# Reading a nanobody interface on 7,8-dihydroneopterin aldolase

The target is 7,8-dihydroneopterin aldolase from an unclassified Zixibacteria organism, possibly just one domain: MAQQERIATLRLMNMTFYGYHGASAAEKETGRRFEVDCEFTLDIARAAQSDSLEDTISYVDVYKVIEETLNNSKFNLMETLCENMADAIYNSFRMKSLRLKVRKMIPPVPGNIDYLEIETVRNS

The starting binder is a 114-residue nanobody: QVQLQESGGGLVQAGGSLRLSCAASGSVSSINYAGWYRQAPGKQREFVAISLGRLTLYAGSVKGRFTISRDNAKNTVYLQMNSLEPEDTAVYYCNVGINGNNYWGQGTQVTVSA

Modelled complex:
């Protein structure tokens, strides 16, 4: 019998960063707090038997990609930030699916809202 | 429209070195990230290396032997492969993020003989 896939979900929730993404002068000068949720699925059959980091996706490395995208890129649009981050993650790791949420806290919109959130997905 | 041209593959003896290149042409404004993957016959495609800003990551099986680098002026990504082993035999694919889009090369064969 061929080895059966065992699909699991791993979630990195509410990772926080300070960044300067945005089209307004205020955002570019003072920045905003950003939050990221990253959820991905993967086949864990081999890793569950070997107990070896080499047989799974390192969530520390996923975090590093997210952090680098936030800290060393500057985007005007949340769409661009989220899509580039998702592509970098999805294409750098062998995951089955990805759901990525990026939140900009206290965005410069008329009125009072807690955050703007964009969500994107990738599937195999 | 972006086209990727991979080169530098071939046949090499174990212990040897190869340098892969992946040149991007067409409507290229900037490369946001770049990476290399490989696929051996009958195996799943596996991650080899990524370059994103100041971050470089490597698969454990190649760490210390392979080096990813970029020449942004030429829109070219490189993979220097040293101390090659027969287990490194695979088709190598470059993957780049350009203008918010994802592109894959056609692949280049690397064969490492004993």
């Amino acid at each position: 019998m061929a080895q059966q896939e065992r699909i699991a979900t791993l979630r990195l929730m509410n990772m926080t960063f300070y960044g300067y993404h945005g089209a307004s002068a205020a955002e570019k000068e003072t920045g905003r707090r950003f939050e990221v949720d990253c959820e991905f699925t993967l086949d864990i059959a081999r890793a569950a038997q070997s107990d070896s980091l080499e047989d799974t996706i390192s969530y520390v490395d996923v975090y590093k990609v997210i952090e680098e995208t936030l800290n060393n890129s500057k985007f005007n649009l949340m769409e661009t930030l989220c899509e580039n981050m998702a592509d970098a993650i999805y294409n750098s790791f062998r995951m089955k699916s990805l759901r990525l949420k990026v939140r900009k806290m206290i965005p410069p919109v008329p009125g009072n809202i807690d955050y703007l959130e964009i969500e994107t997905v990738r599937n195999s | 429209q972006v086209q990727l041209q991979e080169s530098g593959g071939g046949l090499v003896q174990a212990g040897g070195s190869l340098r892969l290149s992946c040149a991007a042409s067409g409507s290229v404004s900037s490369i946001n990230y770049a990476g290399w993957y490989r696929q051996a016959p009958g195996k799943q495609r596996e991650f080899v290396a990524i370059s994103l800003g100041r971050l470089t990551l490597y698969a454990g099986s190649v760490k210390g032997r392979f080096t990813i680098s970029r020449d942004n002026a030429k829109n070219t990504v490189y993979l220097q492969m040293n101390s090659l082993e027969p287990e490194d035999t695979a088709v190598y694919y470059c993957n780049v993020g350009i203008n918010g889009n994802n592109y894959w090369g056609q692949g280049t064969q690397v064969t490492v003989s004993a």

The site is mostly helical, spanning the target's D61 to N72 and T80 to S92, with loop residues such as S73, F75 and R94 alongside. The nanobody's CDR2 lies against the first stretch, while Y33 of CDR1 and framework residues Y37 and F47 meet the second. Numbering runs sequentially along each chain, without an antibody scheme.

Every structure and binding effect here is predicted, not measured. Each round makes substitutions in the parent, the best nanobody so far.

## CDR2 and the edge of CDR3

Does L55→A, shortening a leucine that rests on the target's K64, V65 and E68, outperform the parent? No, it is predicted to underperform, and no reliable pose emerges. Leucine can cover valine and the hydrocarbon stems of lysine and glutamate, which alanine probably cannot reach.

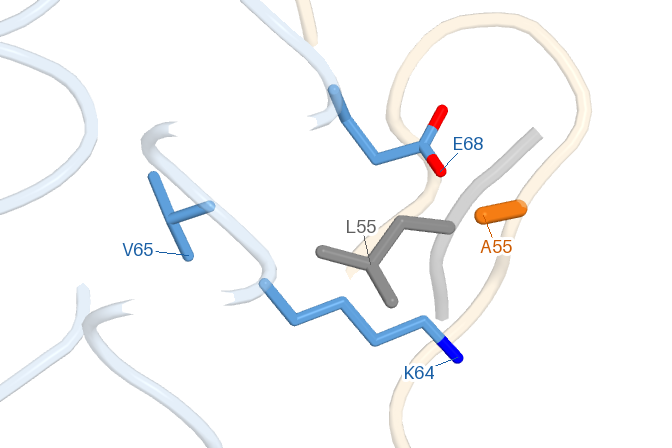
L55→A beside the target's K64, V65 and E68, with the old side chain gray, the new one orange and target residues blue. Only one of the repeated predictions is pictured each time, with dashes for its possible hydrogen bonds; a bond that most other predictions lack is treated as absent in the text.

Would N102→H, at a CDR3 residue that grazes the target's D87 and N91, help or hurt? It is predicted to hurt, leaving the pose uncertain. A rigid ring may fit poorly here, though such light contacts explain little.

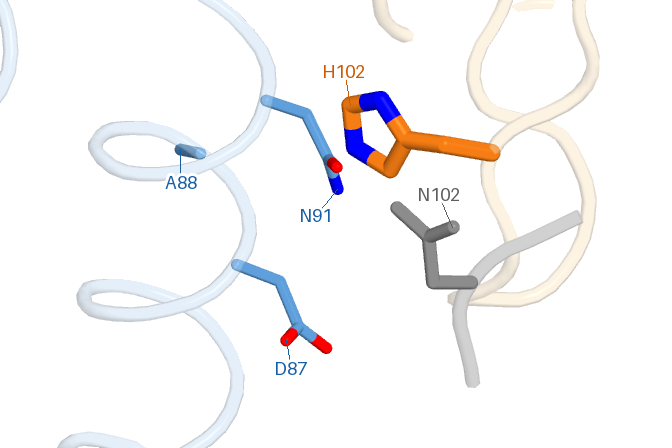
N102→H near the target's D87, A88 and N91.

Is binding lost with N32→Q + G53→Q + L57→F + N95→D? The parent's L57 leans on the target's D61, while the other three brush its N84, E68 and N91, respectively. Yes, predicted binding declines, with no dependable pose. Added bulk or a new negative charge on an acid-rich surface could be responsible.

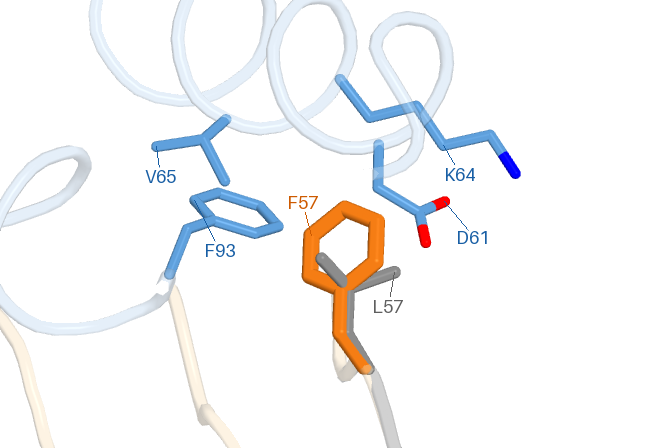
L57→F, overlaid on the parent's pose, near the target's D61, K64 and V65.

Does Y33→F + L57→K + N95→R beat the parent? Y33 covers the target's D87 and A88 and hydrogen-bonds to its N91, while L57 meets the target's D61 and N95 skims its N91. No, the variant is predicted to underperform and cannot be placed reliably. Positive charges near acids evidently guarantee nothing, although the missing tyrosine hydroxyl may also matter.

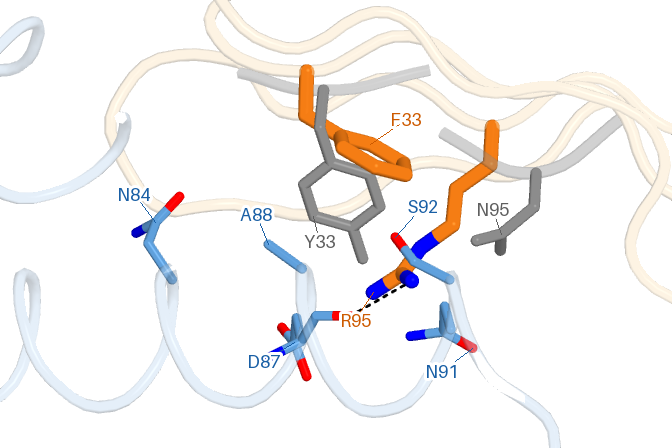
Y33→F and N95→R near the target's D87, A88 and N91.

Would L52→N, replacing a leucine against the target's V65 and E68, help or hurt? The prediction is that it hurts, and the pose becomes doubtful. Asparagine is similar in size but polar, so this patch probably needs a nonpolar surface.

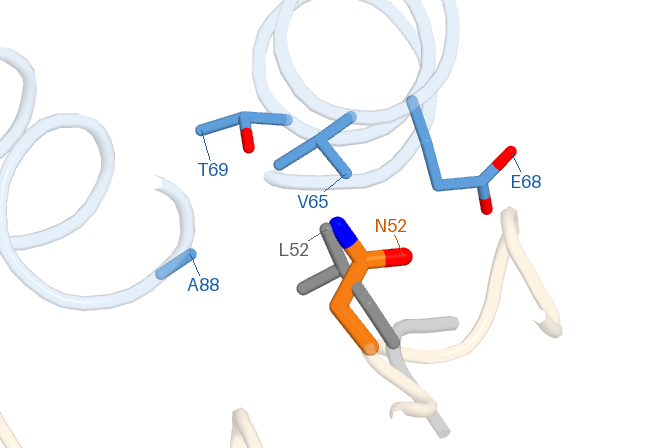
L52→N, overlaid on the parent's pose, near the target's V65 and E68.

Does binding suffer with N32→L + L52→N + R54→Y + L55→H? N32 grazes the target's N84, and the leucines cover its K64, V65 and E68. R54 hydrogen-bonds to the target's N72 and, through its own backbone, to E68. Yes, modelled binding declines, without a trustworthy pose. L52→N is unfavorable alone, so the other substitutions cannot be judged.

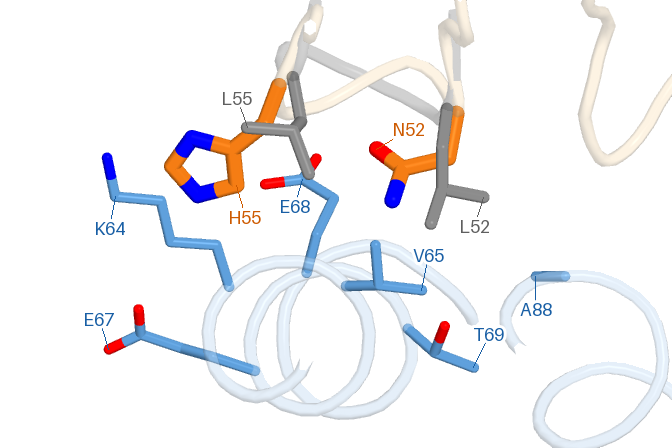
L55→H and L52→N, overlaid on the parent's pose, near the target's K64, V65 and E68.

Does L52→F + R54→W + N95→R + G100→A outperform the parent? L52 and R54 hold the target's V65, E68 and N72, while N95 and G100 lightly touch its N91, N84 and D87. No, it is predicted to underperform, with no clear pose. All four residues grow, so crowding is plausible, but no culprit is isolated.

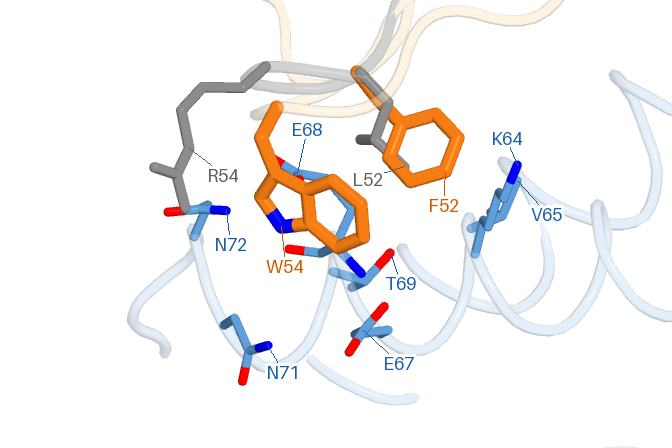
L52→F and R54→W, overlaid on the parent's pose, near the target's V65, E68 and N72.

## Across the two helical stretches

Would N32→K + L52→Y + N102→A help or hurt? N32 brushes the target's N84, L52 lies on its V65 and E68, and N102 skims its D87 and N91. The set is predicted to help greatly and becomes the parent.

Y52 keeps the leucine's contacts, reaches the target's T69 and A88, and hydrogen-bonds to T69. K32 hydrogen-bonds to the target's N84, while A102 only grazes its N91. The nanobody's Y33 settles against that same N91, as Y37 and F47 give up some packing. Bridging both helical stretches with tyrosine may help, as may a smaller residue at 102, but their shares are unknown.

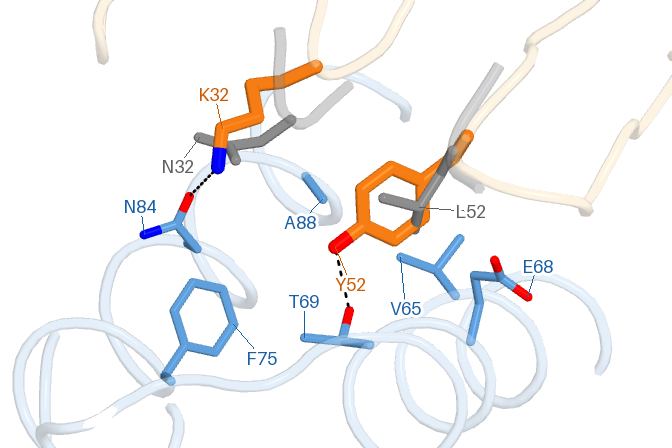
L52→Y and N32→K near the target's V65, E68, T69, N84 and A88.

Is binding lost with I50→H + R54→I + L55→M? I50 sits against the target's S92, R54 bonds to its E68 and N72, and L55 covers its K64, V65 and E68. Yes, predicted binding falls sharply, and no credible pose remains. Isoleucine cannot make arginine's side-chain hydrogen bonds, and the other replacements may fit less snugly.

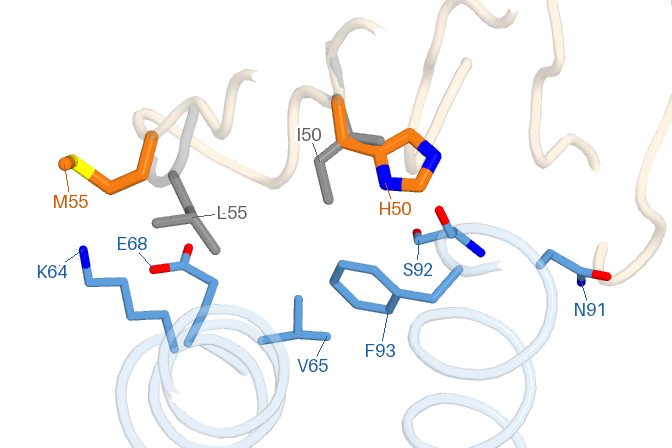
L55→M and I50→H, overlaid on the parent's pose, near the target's K64, V65, E68 and S92.

Does Y52→H + R54→H + G100→K improve on the parent? Y52 spans the target's V65, E68, T69 and A88, R54 bonds to its E68 and N72, and G100 grazes its D87. No, it is predicted to do far worse, with an unresolved pose. A polar residue at 52 may again be costly, though the other changes could contribute.

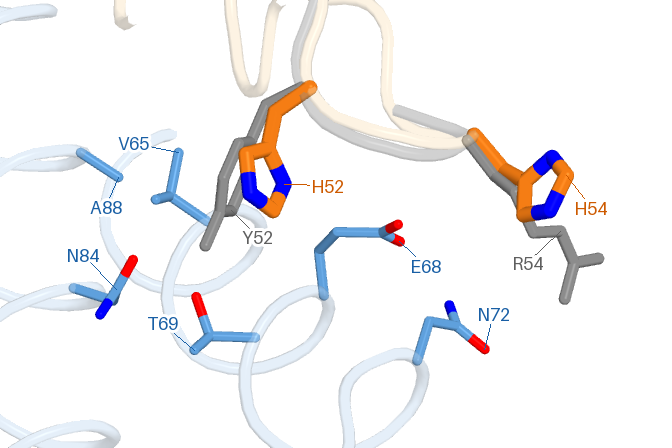
Y52→H and R54→H, overlaid on the parent's pose, near the target's E68, T69 and N72.

Would K32→N, replacing a lysine that hydrogen-bonds to the target's N84, help or hurt? It helps in the prediction and is carried forward. The restored asparagine bonds to the backbone of the target's N84, perhaps because a short amide is easier to hold in place than a flexible lysine. The earlier large gain therefore probably came from L52→Y, N102→A or both.

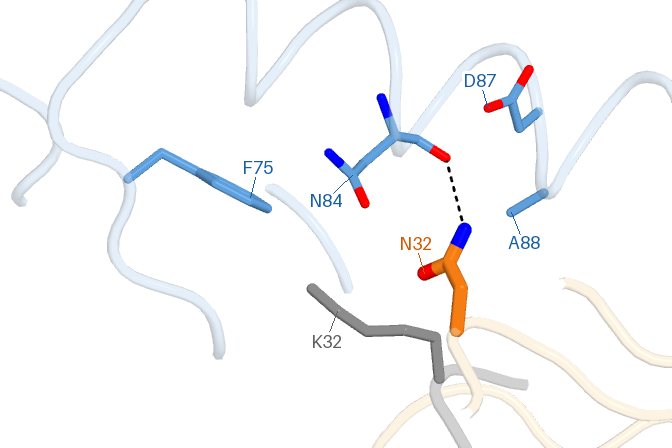
K32→N near the target's F75, N84 and D87.

Does binding weaken with I31→F + Y52→L + Y58→A + N101→V? Of these, only Y52 steadily touches the target, at V65, E68, T69 and A88. Yes, predicted binding drops steeply. L52 keeps only the target's V65 and E68, and the other new residues make no steady contact. The nanobody's Y33 also loses the target's N91, and Y37 its bond to the target's S92. These losses apparently outweigh packing gained elsewhere, though changes at 31 and 58 might also disturb the loops.

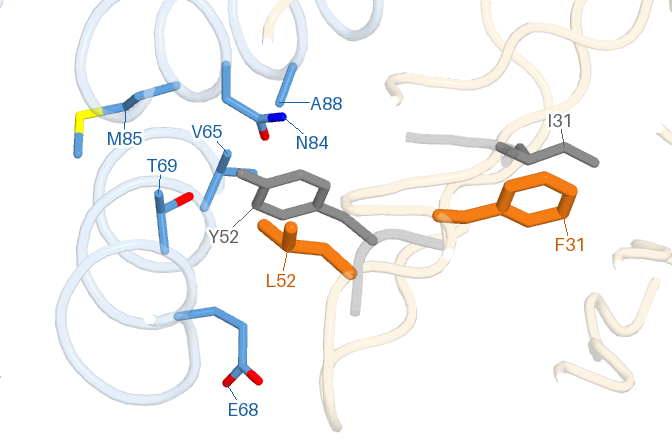
Y52→L and I31→F near the target's V65, E68, T69 and N84.

## CDR1, CDR3 and their CDR2 neighbors

Does Y33→L + Y52→I + N95→H + A102→I outperform the parent? Y33 covers the target's D87, A88 and N91, and Y52 bridges the helices. A102 rests on the target's N91, which N95 grazes. No, it is predicted to underperform badly, and the pose shifts. L33 retains only the target's A88 and I52 only its E68, while H95 meets its N91 and I102 its D87. These additions probably cannot replace the broad faces and hydrogen bonds of the tyrosines.

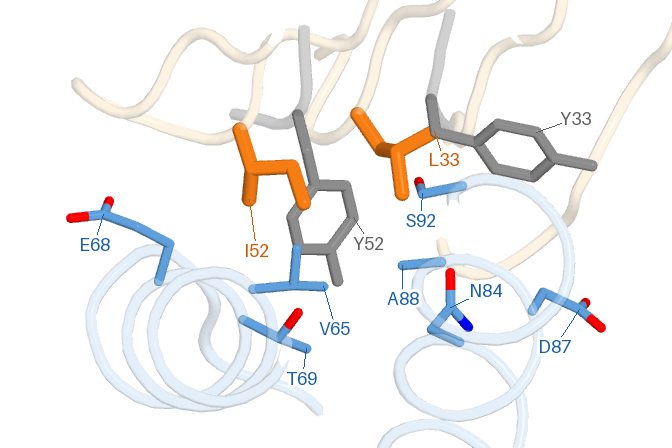
Y52→I and Y33→L near the target's E68, T69, D87 and A88.

Would Y52→L + R54→F + L55→G + N99→L help or hurt? The first three form CDR2's grip on the target between K64 and N72, while N99 has no steady partner. The set is predicted to hurt severely, leaving no reliable pose. Since alanine at 55 is already unfavorable, removing that side chain altogether is a likely contributor.

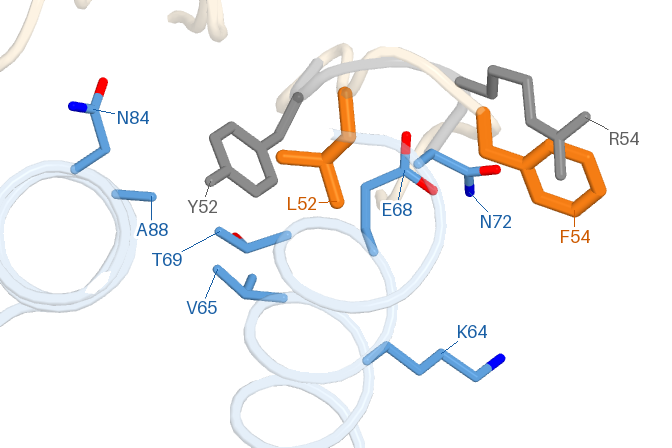
Y52→L and R54→F near the target's V65, E68, T69 and N72.

Is binding lost with N32→K + L55→K + G100→H? N32 bonds to the backbone of the target's N84, L55 covers its K64, V65 and E68, and G100 brushes its D87. Yes, the predicted decline is large and the pose uncertain. Lysine has already ranked below asparagine at 32, and at 55 it may be repelled by the target's K64.

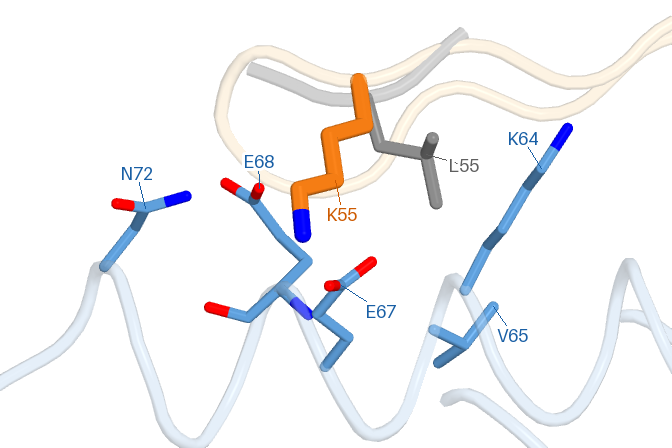
L55→K, overlaid on the parent's pose, near the target's K64, V65 and E68.

Does Y33→F + Y52→F + R54→Q + A102→G beat the parent? Y33, Y52 and R54 hydrogen-bond to the target's N91, T69 and N72, respectively, and A102 rests on its N91. No, it is predicted to fall far short, without a convincing pose. Phenylalanine keeps each ring but drops its hydroxyl, possibly leaving polar partners unsatisfied, though the other changes cloud that reading.

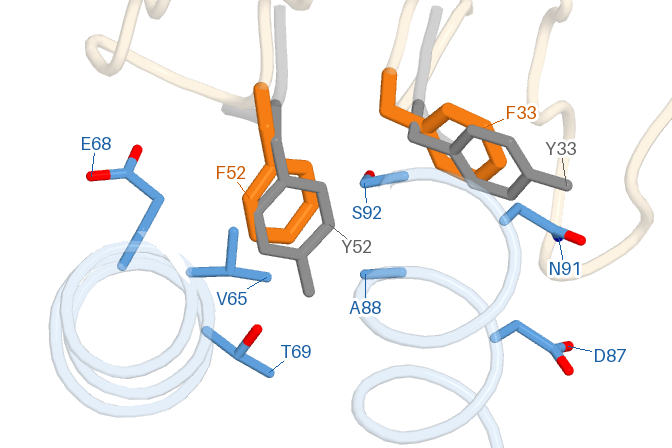
Y52→F and Y33→F near the target's T69, A88 and N91.

Would Y33→W + Y52→L + N99→L + N101→V help or hurt? Y33 holds the target's D87, A88 and N91, Y52 spans its V65, E68, T69 and A88, and neither asparagine has a steady contact. The set is predicted to help and becomes the parent.

The pose shifts. W33 covers the target's D87 and A88 and hydrogen-bonds to the backbone of its N84. L99 nestles against the target's F75 and T80 and bonds through its own backbone to N84. L52 keeps the target's V65 and E68, V101 grazes its D87, and N32 now reaches its S73 and F75. This new nonpolar patch and the larger ring plausibly offset the loss of Y52. Every substitution here except Y33→W also appears in an unfavorable set, so context matters.

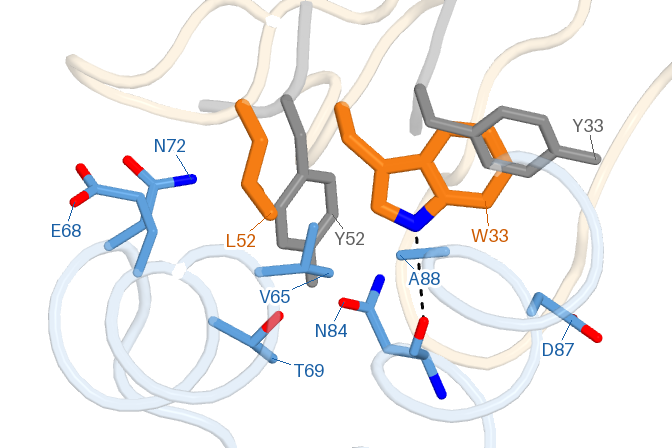
Y52→L and Y33→W near the target's V65, E68, N84, D87 and A88.

Is binding lost with G53→E + R54→N + G100→S? G53 skims the target's E68 and N72, R54's backbone bonds to its E68, and G100 brushes its T80, E83, N84 and D87. Yes, predicted binding falls markedly. Yet the backbones of E53 and N54 both bond to the target's E68, N54 bonds to its N72, and S100 meets its E83. Only N32's bond to the target's S73 disappears, so contacts explain little. Extra negative charge near the target's E68, or lost glycine flexibility, may be responsible.

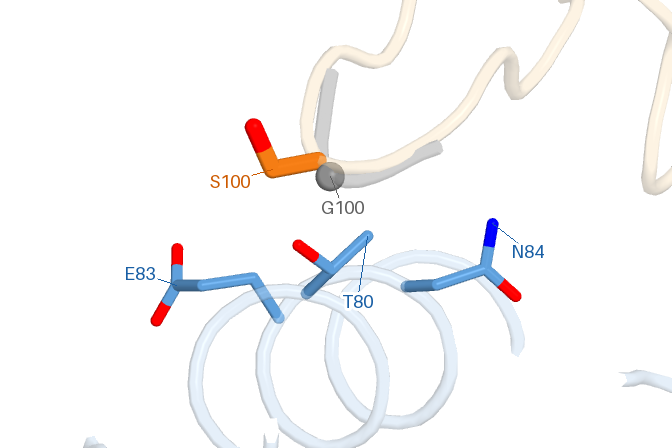
G100→S near the target's T80, E83 and N84.

## What the target wants

The best design, predicted to bind far better than the start and with a confidently modelled interface, carries Y33→W + N99→L + N101→V + N102→A: QVQLQESGGGLVQAGGSLRLSCAASGSVSSINWAGWYRQAPGKQREFVAISLGRLTLYAGSVKGRFTISRDNAKNTVYLQMNSLEPEDTAVYYCNVGILGVAYWGQGTQVTVSA

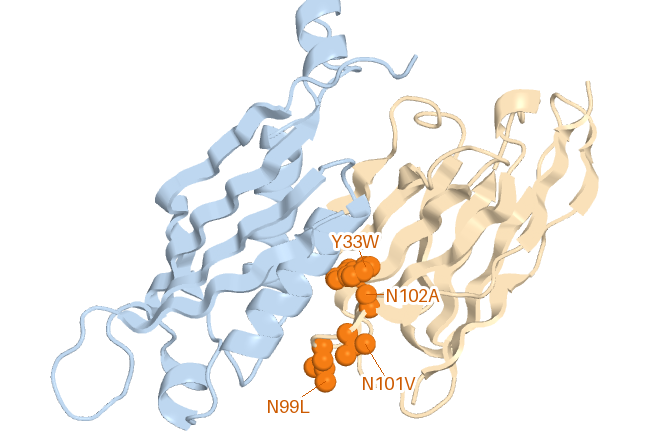
The final complex, with the target pale blue, the nanobody pale orange and side chains that differ from the start as orange spheres.

The predictions favor nonpolar cover from CDR2: leucine at 55 and leucine or tyrosine at 52, depending on context, over the target's V65 and the stems of its K64 and E68. At 33 they favor a large aromatic that can donate a hydrogen bond, lying over the target's D87 and A88. Around the target's F75 and N84, they favor asparagine at 32 and, alongside W33, leucine at 99. The nanobody's Y37, N95 and F47 complete the interface at the target's N91 and S92, with a small alanine at 102 against its D87.

The clearest things to avoid are alanine at 55, asparagine at 52, histidine at 102 and lysine at 32, each disfavored on its own. Replacing the nanobody's G53, R54, L57, N95 or G100 never improves the prediction either, although those changes are tested only in combinations.